Substitutions in an antibody Fv modelled against a Lactococcus methyltransferase

The surface covered by the binder on this target, a Lactococcus 3-demethylubiquinone-9 3-methyltransferase or possibly one domain of it, consists mostly of strands and loops, with a mixture of aromatic, methionine and polar side chains. Every structure and every effect on binding described here came from a prediction model's assessment of the interface, and none was measured.

Target sequence: MSILLDLNSEDKEAMAEAQEFWNHLSDSGKVTINMPFEEQFWGGAMGDFTDKYGVRWMLHAQPYSKLGEM

Starting Fv: VH: EVQLQQSGAELVKPGASVKLSCTASGFTSTSGSVHWVKQRPEQGLEWIGRISLSSGDTKYDPKFQGKATITADTSSNSAYLQLSSLTSEDTAVYYCSRPGKETGRDYWGQGTLVTVSA VL: DIQMTQSPSSLSASLGGKVTITCKASQDIMGFLAWYQHKPGKGPRLLIHYGSRLQPGIPSRFSGSGSGRDYSFSISNLEPEDIATYYCLQYWNGLTFGGGTKLEIK

Backbone model:
């Protein structure tokens, strides 16, 4: 089972909360970090972890105003 | 201007090792990962692995475990791909890639041709 | 590991026409699929990520769609510059490229 948290990285308050949440999880030792939350090849950020119940969580962030020439 | 410059072409013998470099300019320091991708014209693109610039953690496709070693030196803004026990199947162009932060764009090196020939 | 089946392996089309390429994943990849263009002598170029999100500077005649395991990529109004090999990439768990599609324009 997997849970996706999708964020607009241009929302600085949401990004700060997400980064703080991630940092606390990483420092806690209570989750398994599969991929650190960091910048990725598409210009956004992504990281994932597995919680103590075996549920995989994915944080995905990108700058919504920079998507395509839509 | 942001650029990834890769080291020059290599001609090497079977059984040897080679170390390829990928040097960034115009990037600020440094979250994100550097990825390495193998390209053979007949076989397409294959992801080799990546290194996290912030943690130093590596992850490899299982096919490349034991074949590839990815390292980085943040003081020189460089990442490296070492290939060991070279065979003819290692003949390919190797690319490095790194994310472009606020542009929504990835960046790729120009590619390094490795030719393994007896 | 997640396997990607890309179809067709090659195709030929006329200028101004439309082509569609598909990728099927061995398991649900939750929309985490990118499309790349690769021309000889150059690094790959990211066109679309997250199934349908067009990268900056990429013309809207490129499009992507799909969900779950099944994804499609289309190019309309084909131009000579579109001669290339195209790849899907899943990035939900590890990274896996599809086998590629070589596009020729007749």
């Amino acid at each position: 089972m997997s849970i996706l948290l999708d964020l607009n990285s241009e929302d600085k308050e949401a990004m700060a909360e997400a980064q703080e949440f991630w940092n606390h999880l990483s420092d806690s030792g209570k989750v398994t970090i599969n991929m650190p939350f960091e910048e990725q090849f598409w210009g956004g950020a992504m990281g994932d972890f597995t919680d103590k119940y075996g549920v995989r969580w994915m944080l995905h962030a990108q700058p919504y105003s920079k998507l395509g020439e839509m | 201007e942001v650029q990834l410059q890769q080291s020059g072409a290599e001609l090497v013998k079977p059984g040897a090792s080679v170390k390829l470099s990928c040097t960034a300019s115009g990037f600020t320091s440094t979250s994100g990962s550097v990825h390495w991708v193998k390209q053979r014209p007949e076989q397409g693109l294959e992801w080799i692995g990546r290194i996290s610039l912030s943690s130093g953690d590596t992850k490899y496709d299982p096919k490349f475990q034991g074949k590839a070693t990815i390292t980085a030196d943040t003081s020189s803004n460089s990442a490296y791909l070492q290939l060991s026990s070279l065979t003819s199947e290692d003949t390919a162009v190797y690319y490095c890639s790194r994310p472009g932060k606020e542009t929504g764009r990835d960046y790729w090196g120009q590619g390094t041709l490795v030719t393994v020939s007896a | 590991d997640i396997q990607m089946t890309q179809s067709p392996s090659s195709l030929s089309a006329s200028l101004g026409g439309k082509v569609t390429i598909t990728c099927k994943a061995s398991q649900d990849i939750m929309g985490f699929l990118a499309w790349y263009q690769h021309k000889p002598g150059k690094g790959p170029r990211l066109l679309i990520h997250y199934g349908s999100r067009l990268q900056p500077g990429i013309p809207s005649r490129f499009s992507g769609s799909g969900s779950g395991r099944d994804y499609s990529f289309s190019i309309s109004n084909l131009e000579p510059e579109d001669i290339a090999t195209y790849y899907c990439l899943q990035y939900w768990n590890g990274l896996t490229f599809g086998g590629g599609t070589k596009l020729e324009i007749k």

Numbering runs sequentially along each chain rather than following an antibody scheme. Binder residues are marked VH or VL, and unmarked residues belong to the target. The starting Fv, which the model could not place confidently on the target, served as the initial best design so far.

Mutant 1. VL Asn93→Leu was predicted to be neutral. It exchanged a polar amide in CDR-L3 for a hydrophobic side chain of similar size. The binding mode was uncertain with either residue, so no contacts could be assigned, and the substitution was not kept.

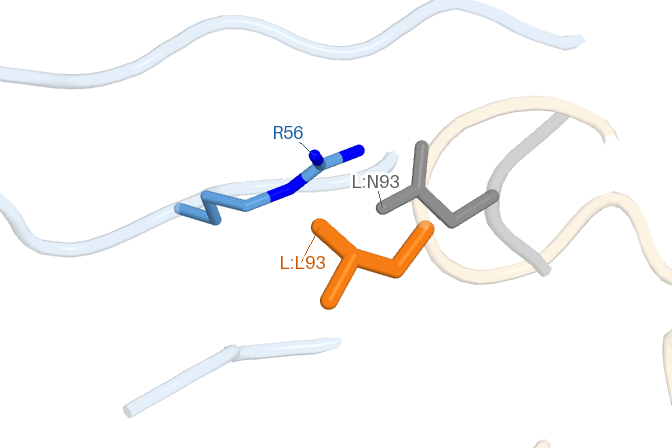
VL Asn93→Leu is shown near target Arg56, with the old side chain in gray, the new one in orange and target residues in blue. Only one of the repeated predictions is pictured each time, with dashes for its possible hydrogen bonds; the description keeps to bonds found in a majority of the models.

Mutant 2. VH Ser97→Asp was expected neither to help nor to hurt. The aspartate, at the base of CDR-H3, just grazed Phe41. A carboxylate has little to offer a phenyl ring, which may be why the contact brought no advantage. The starting design stayed in place.

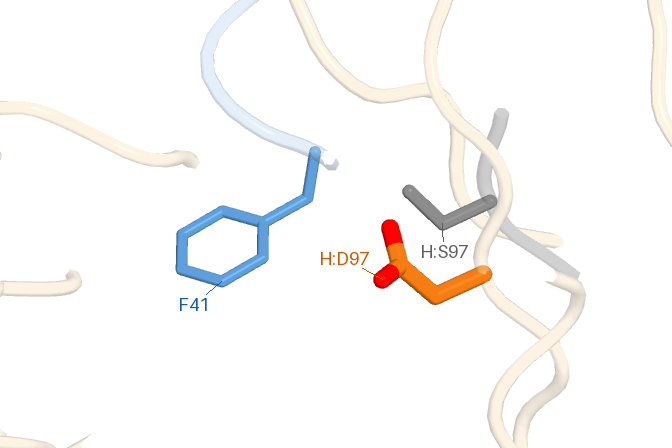
VH Ser97→Asp is shown with target Phe41.

Mutant 3. VH Gly100→Thr/VL Tyr50→Phe left predicted binding about where it had been. The first substitution put a branched side chain on a flexible CDR-H3 position, and the second removed a hydroxyl from CDR-L2. The Fv still had no dependable placement, and neither was retained.

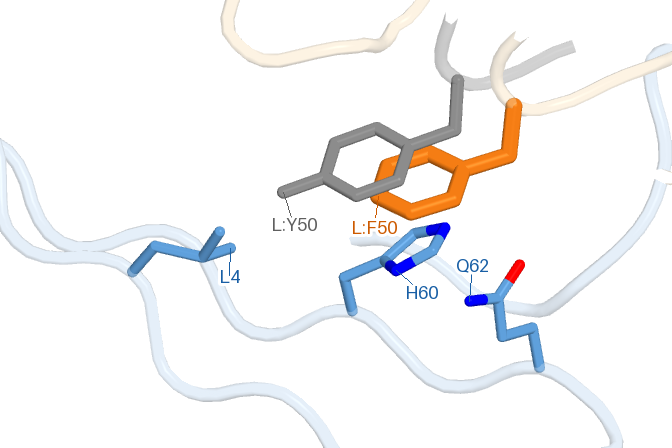
VL Tyr50→Phe is shown with target Leu4, His60 and Gln62.

Mutant 4. VH Pro99→Lys was predicted to diminish binding and was dropped. With both complexes uncertain, contacts could not explain the loss. Proline restricts the backbone, so a flexible, charged replacement may have loosened CDR-H3.

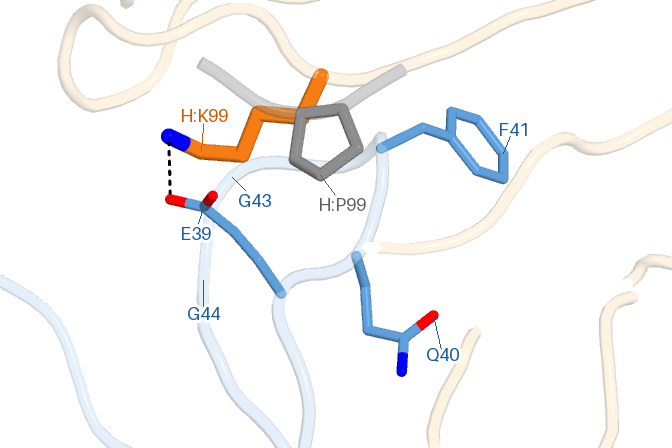
VH Pro99→Lys is shown with target Glu39, Gln40, Phe41, Gly43 and Gly44.

Mutant 5. VL Arg53→Tyr made no appreciable difference to the modelled binding. Replacing a positive charge in CDR-L2 with an aromatic ring did not settle the Fv on the target, and the arginine remained.

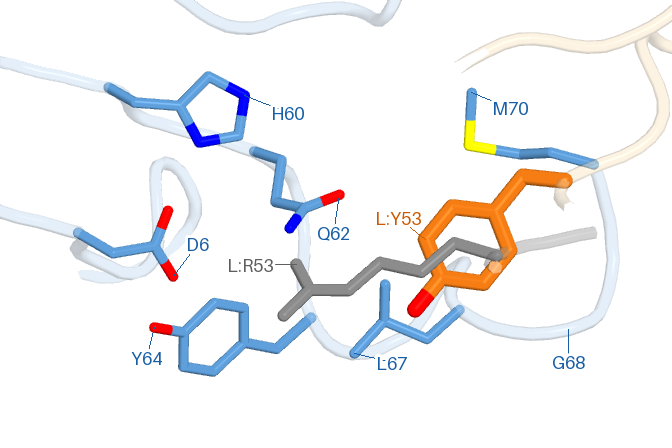
VL Arg53→Tyr is shown with target Asp6, His60, Gln62, Tyr64, Leu67, Gly68 and Met70.

Mutant 6. For VH Arg105→Trp/VL Leu89→Trp, the predicted effect was neutral. Large indole rings in CDR-H3 and CDR-L3 offered more nonpolar surface, but no reliable interface emerged. The pair was set aside, with its individual effects unresolved.

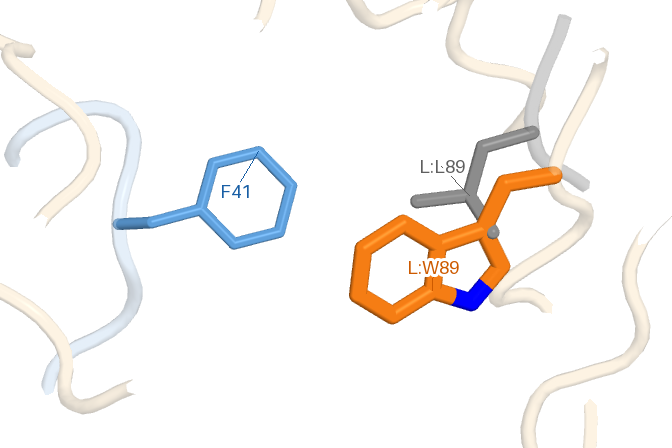
VL Leu89→Trp is shown with target Phe41.

Mutant 7. VH Arg105→Leu was expected to hurt binding, and it was discarded. No trustworthy contacts were available to say why. Loss of the CDR-H3 charge was not a sufficient explanation, since mutant 6 had also removed it without a predicted penalty, albeit alongside a second substitution.

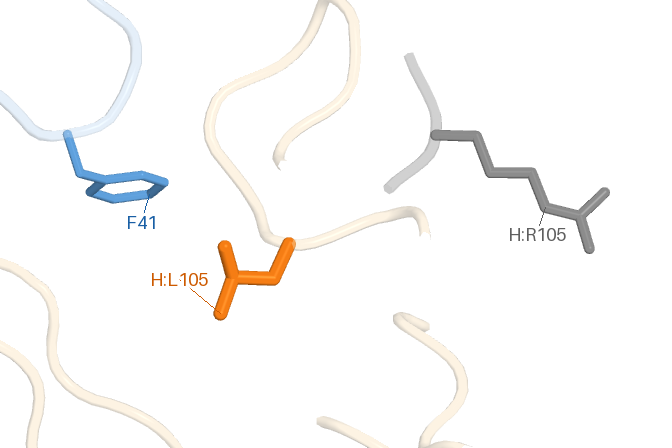
VH Arg105→Leu is shown with target Phe41, with the old binder laid onto the new pose.

Mutant 8. VL Tyr91→Leu was predicted to be deleterious. CDR-L3 lost a broad aromatic face and a hydroxyl, either of which might have mattered, but the placement was too uncertain to identify a lost contact. The tyrosine stayed.

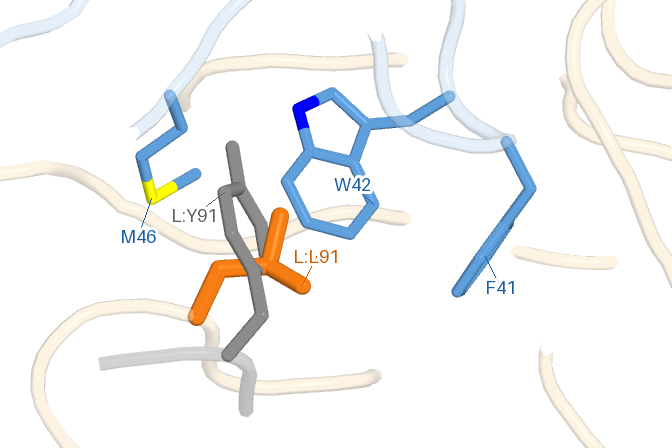
VL Tyr91→Leu is shown with target Phe41, Trp42 and Met46.

Mutant 9. With VH Asp106→Gln, the predicted stability of the complex was essentially unchanged. The CDR-H3 glutamine lay against Phe41 and hydrogen-bonded to its backbone. An amide can donate a hydrogen bond where a carboxylate cannot, but this plausible local interaction did not improve the design, and it was not adopted.

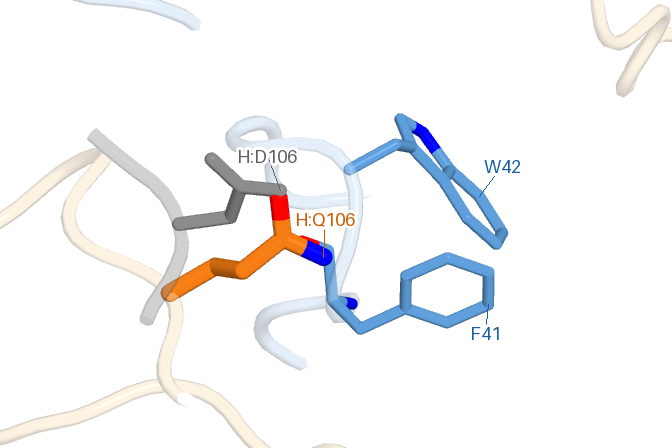
VH Asp106→Gln is shown with target Phe41 and Trp42.

Mutant 10. VL Asn93→Met was predicted to have little effect either way and was not carried forward. Like leucine in mutant 1, methionine left the binding mode unresolved. Greater hydrophobicity at this CDR-L3 position was apparently not enough to anchor the Fv.

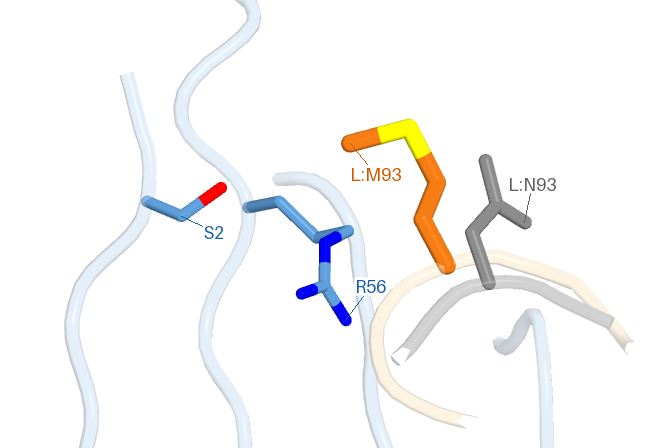
VL Asn93→Met is shown with target Ser2 and Arg56.

Mutant 11. VH Ser54→His/VL Phe32→His was predicted to boost binding greatly, and it became the best design so far. The Fv now had a defined position, in which VL His32 of CDR-L1 rested on Met35, while VH His54 of CDR-H2 made no consistent contact with the target. Histidine keeps a flat ring for packing against methionine and adds nitrogens that can hydrogen-bond, which could suit a partly polar surface. This suggested the VL substitution as the likelier contributor, but neither was tested alone, and both were carried forward.

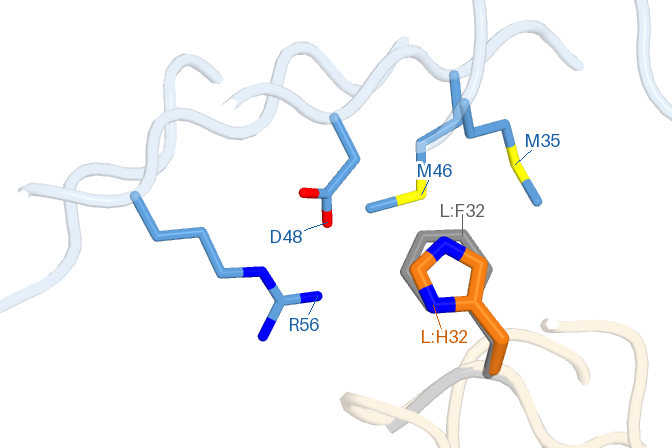
VL Phe32→His is shown with target Met35, Met46, Asp48 and Arg56, with the old binder laid onto the new pose.

Mutant 12. VH Pro99→Leu/VL Tyr91→Phe was predicted to destabilize the complex severely relative to mutant 11, and it was rejected. In CDR-H3, VH Pro99 had packed against Glu39, Gln40 and Phe41, whereas the leucine lay on Trp42 and Gly43. VL Phe91 kept the tyrosine's contacts with Phe41 and Trp42. Elsewhere, VH Lys101 gained a salt bridge to Glu39, VL Tyr36 met Phe41 and VL Trp92 met Asp48, but VL Gly57 lost its backbone hydrogen bond to Glu69. Together with mutant 4, the shift hinted that proline held CDR-H3 in a useful shape, although the missing tyrosine hydroxyl could also have contributed.

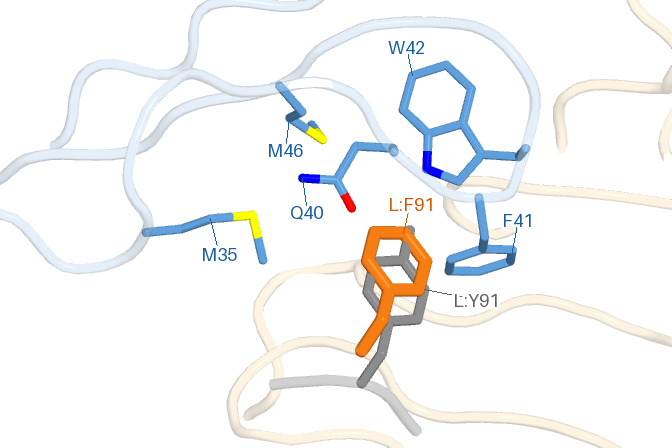
VL Tyr91→Phe is shown with target Met35, Gln40, Phe41, Trp42 and Met46.

Mutant 13. VH Glu102→Ile/VH Asp106→Asn was expected to hurt binding badly, so mutant 11 remained the best design so far. VH Glu102 had brushed Pro63 and Lys66, and the isoleucine brushed only Pro63. VH Asn106 preserved the aspartate's packing on Trp42 and added a hydrogen bond to the Phe41 backbone, while VL Tyr36 came against Phe41. These contacts did not account for so large a loss. Removing two negative charges from CDR-H3, one near Lys66, may have been costly, but an amide at VH position 106 had been neutral in mutant 9, on the starting design.

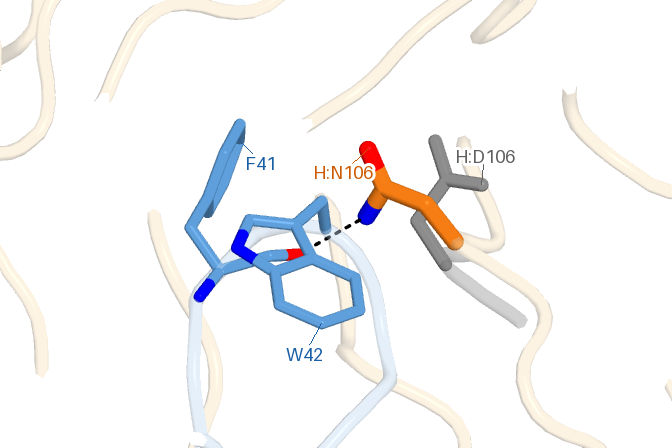
VH Asp106→Asn is shown with target Phe41 and Trp42.

Mutant 14. The prediction for VH Gly104→Phe/VL Leu89→Tyr was strongly deleterious, and neither substitution was kept. VH Gly104 in CDR-H3 had only skimmed Trp42, Gly43, Gly44 and Pro63, whereas the phenylalanine packed against all four and Gln62. VL Tyr89 in CDR-L3 contacted Phe41, as the leucine had. VH Arg105 gained a backbone hydrogen bond to Trp42, but VH His35 lost contact with Phe41. The added bulk may have distorted the fit around the target loop, though the pairing left it unclear which ring was responsible.

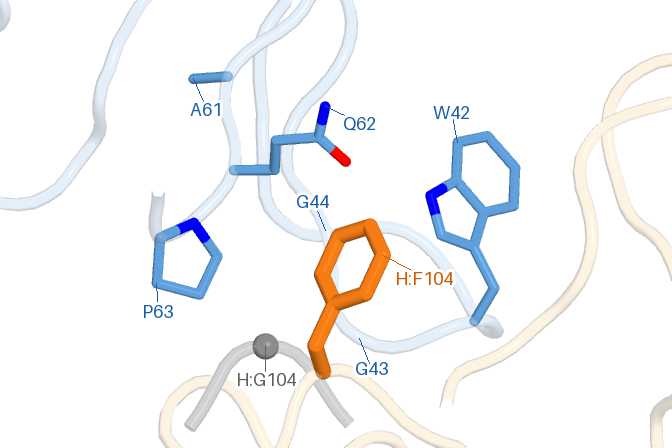
VH Gly104→Phe is shown with target Trp42, Gly43, Gly44, Ala61, Gln62 and Pro63.

Mutant 15. VL Arg53→Met was predicted to be beneficial, and it replaced mutant 11 as the best design so far. The CDR-L2 arginine had packed on His60 and formed a salt bridge with Asp6, and the methionine kept only the packing. An exposed salt bridge often yields little once desolvation is paid for, so a flexible, uncharged side chain may have covered His60 at lower cost. Tyrosine had not helped in mutant 5, but that design had lacked a defined binding mode, so the two were not directly comparable.

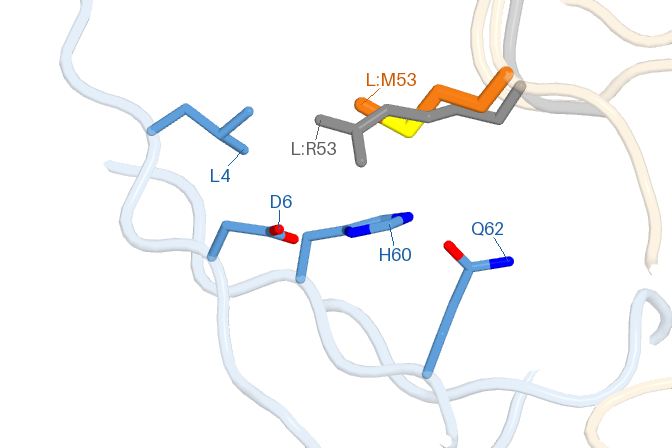
VL Arg53→Met is shown with target Leu4, Asp6, His60 and Gln62.

Mutant 15 was the best design overall, carrying VH Ser54→His/VL Phe32→His/VL Arg53→Met. Its interface was modelled with confidence, and its predicted binding was far better than that of the starting Fv.

Final Fv: VH: EVQLQQSGAELVKPGASVKLSCTASGFTSTSGSVHWVKQRPEQGLEWIGRISLHSGDTKYDPKFQGKATITADTSSNSAYLQLSSLTSEDTAVYYCSRPGKETGRDYWGQGTLVTVSA VL: DIQMTQSPSSLSASLGGKVTITCKASQDIMGHLAWYQHKPGKGPRLLIHYGSMLQPGIPSRFSGSGSGRDYSFSISNLEPEDIATYYCLQYWNGLTFGGGTKLEIK

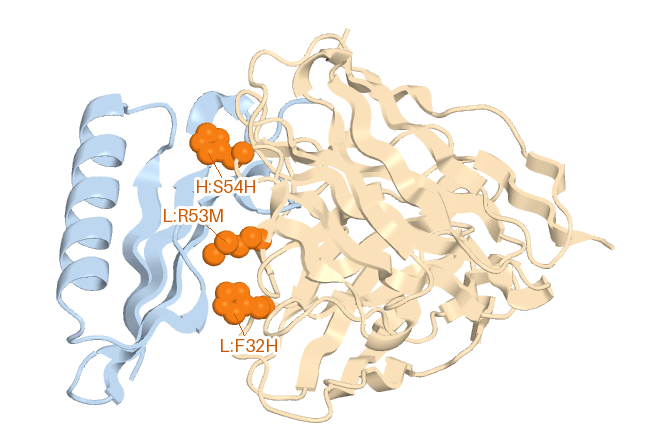
The whole final complex is shown with the target in pale blue, the binder in pale orange and the side chains that differ from the start as orange spheres.

The predictions favored a binder that enclosed the target's Phe41 and Trp42 loop with aromatic and compact aliphatic side chains, supplied mostly by VL. Phe41 was surrounded by VH His35 and VH Pro99 together with VL Ala34, VL Tyr36, VL Leu46, VL Leu89 and VL Tyr91. Trp42 lay against VL Leu46, VL His49 and VL Tyr91, and its backbone hydrogen-bonded to VL Gln55.

On the neighboring strands, the favored design combined packing with hydrogen bonding. VL His32 covered Met35 and Met46 while bonding to Asp48, and VL Tyr50 lay on Met46 and Met58. His60 had a hydrogen-bond partner in VL His49 and an uncharged cover in VL Met53. VL Trp92 on Asn34, VL Met30 on Arg56, and backbone hydrogen bonds from VH Gly32 to Glu39, VL Met30 to Arg56 and VL Gly57 to Glu69 completed the interface, although these positions were never varied.

The predictions favored keeping proline at VH 99, arginine rather than leucine at VH 105, tyrosine at VL 91 and methionine rather than arginine at VL 53. They argued against enlarging VH Gly104 and VL Leu89 together, or neutralizing VH Glu102 and VH Asp106 together. Extra contacts alone were a poor guide, since several mutants gained them while their predicted binding fell sharply.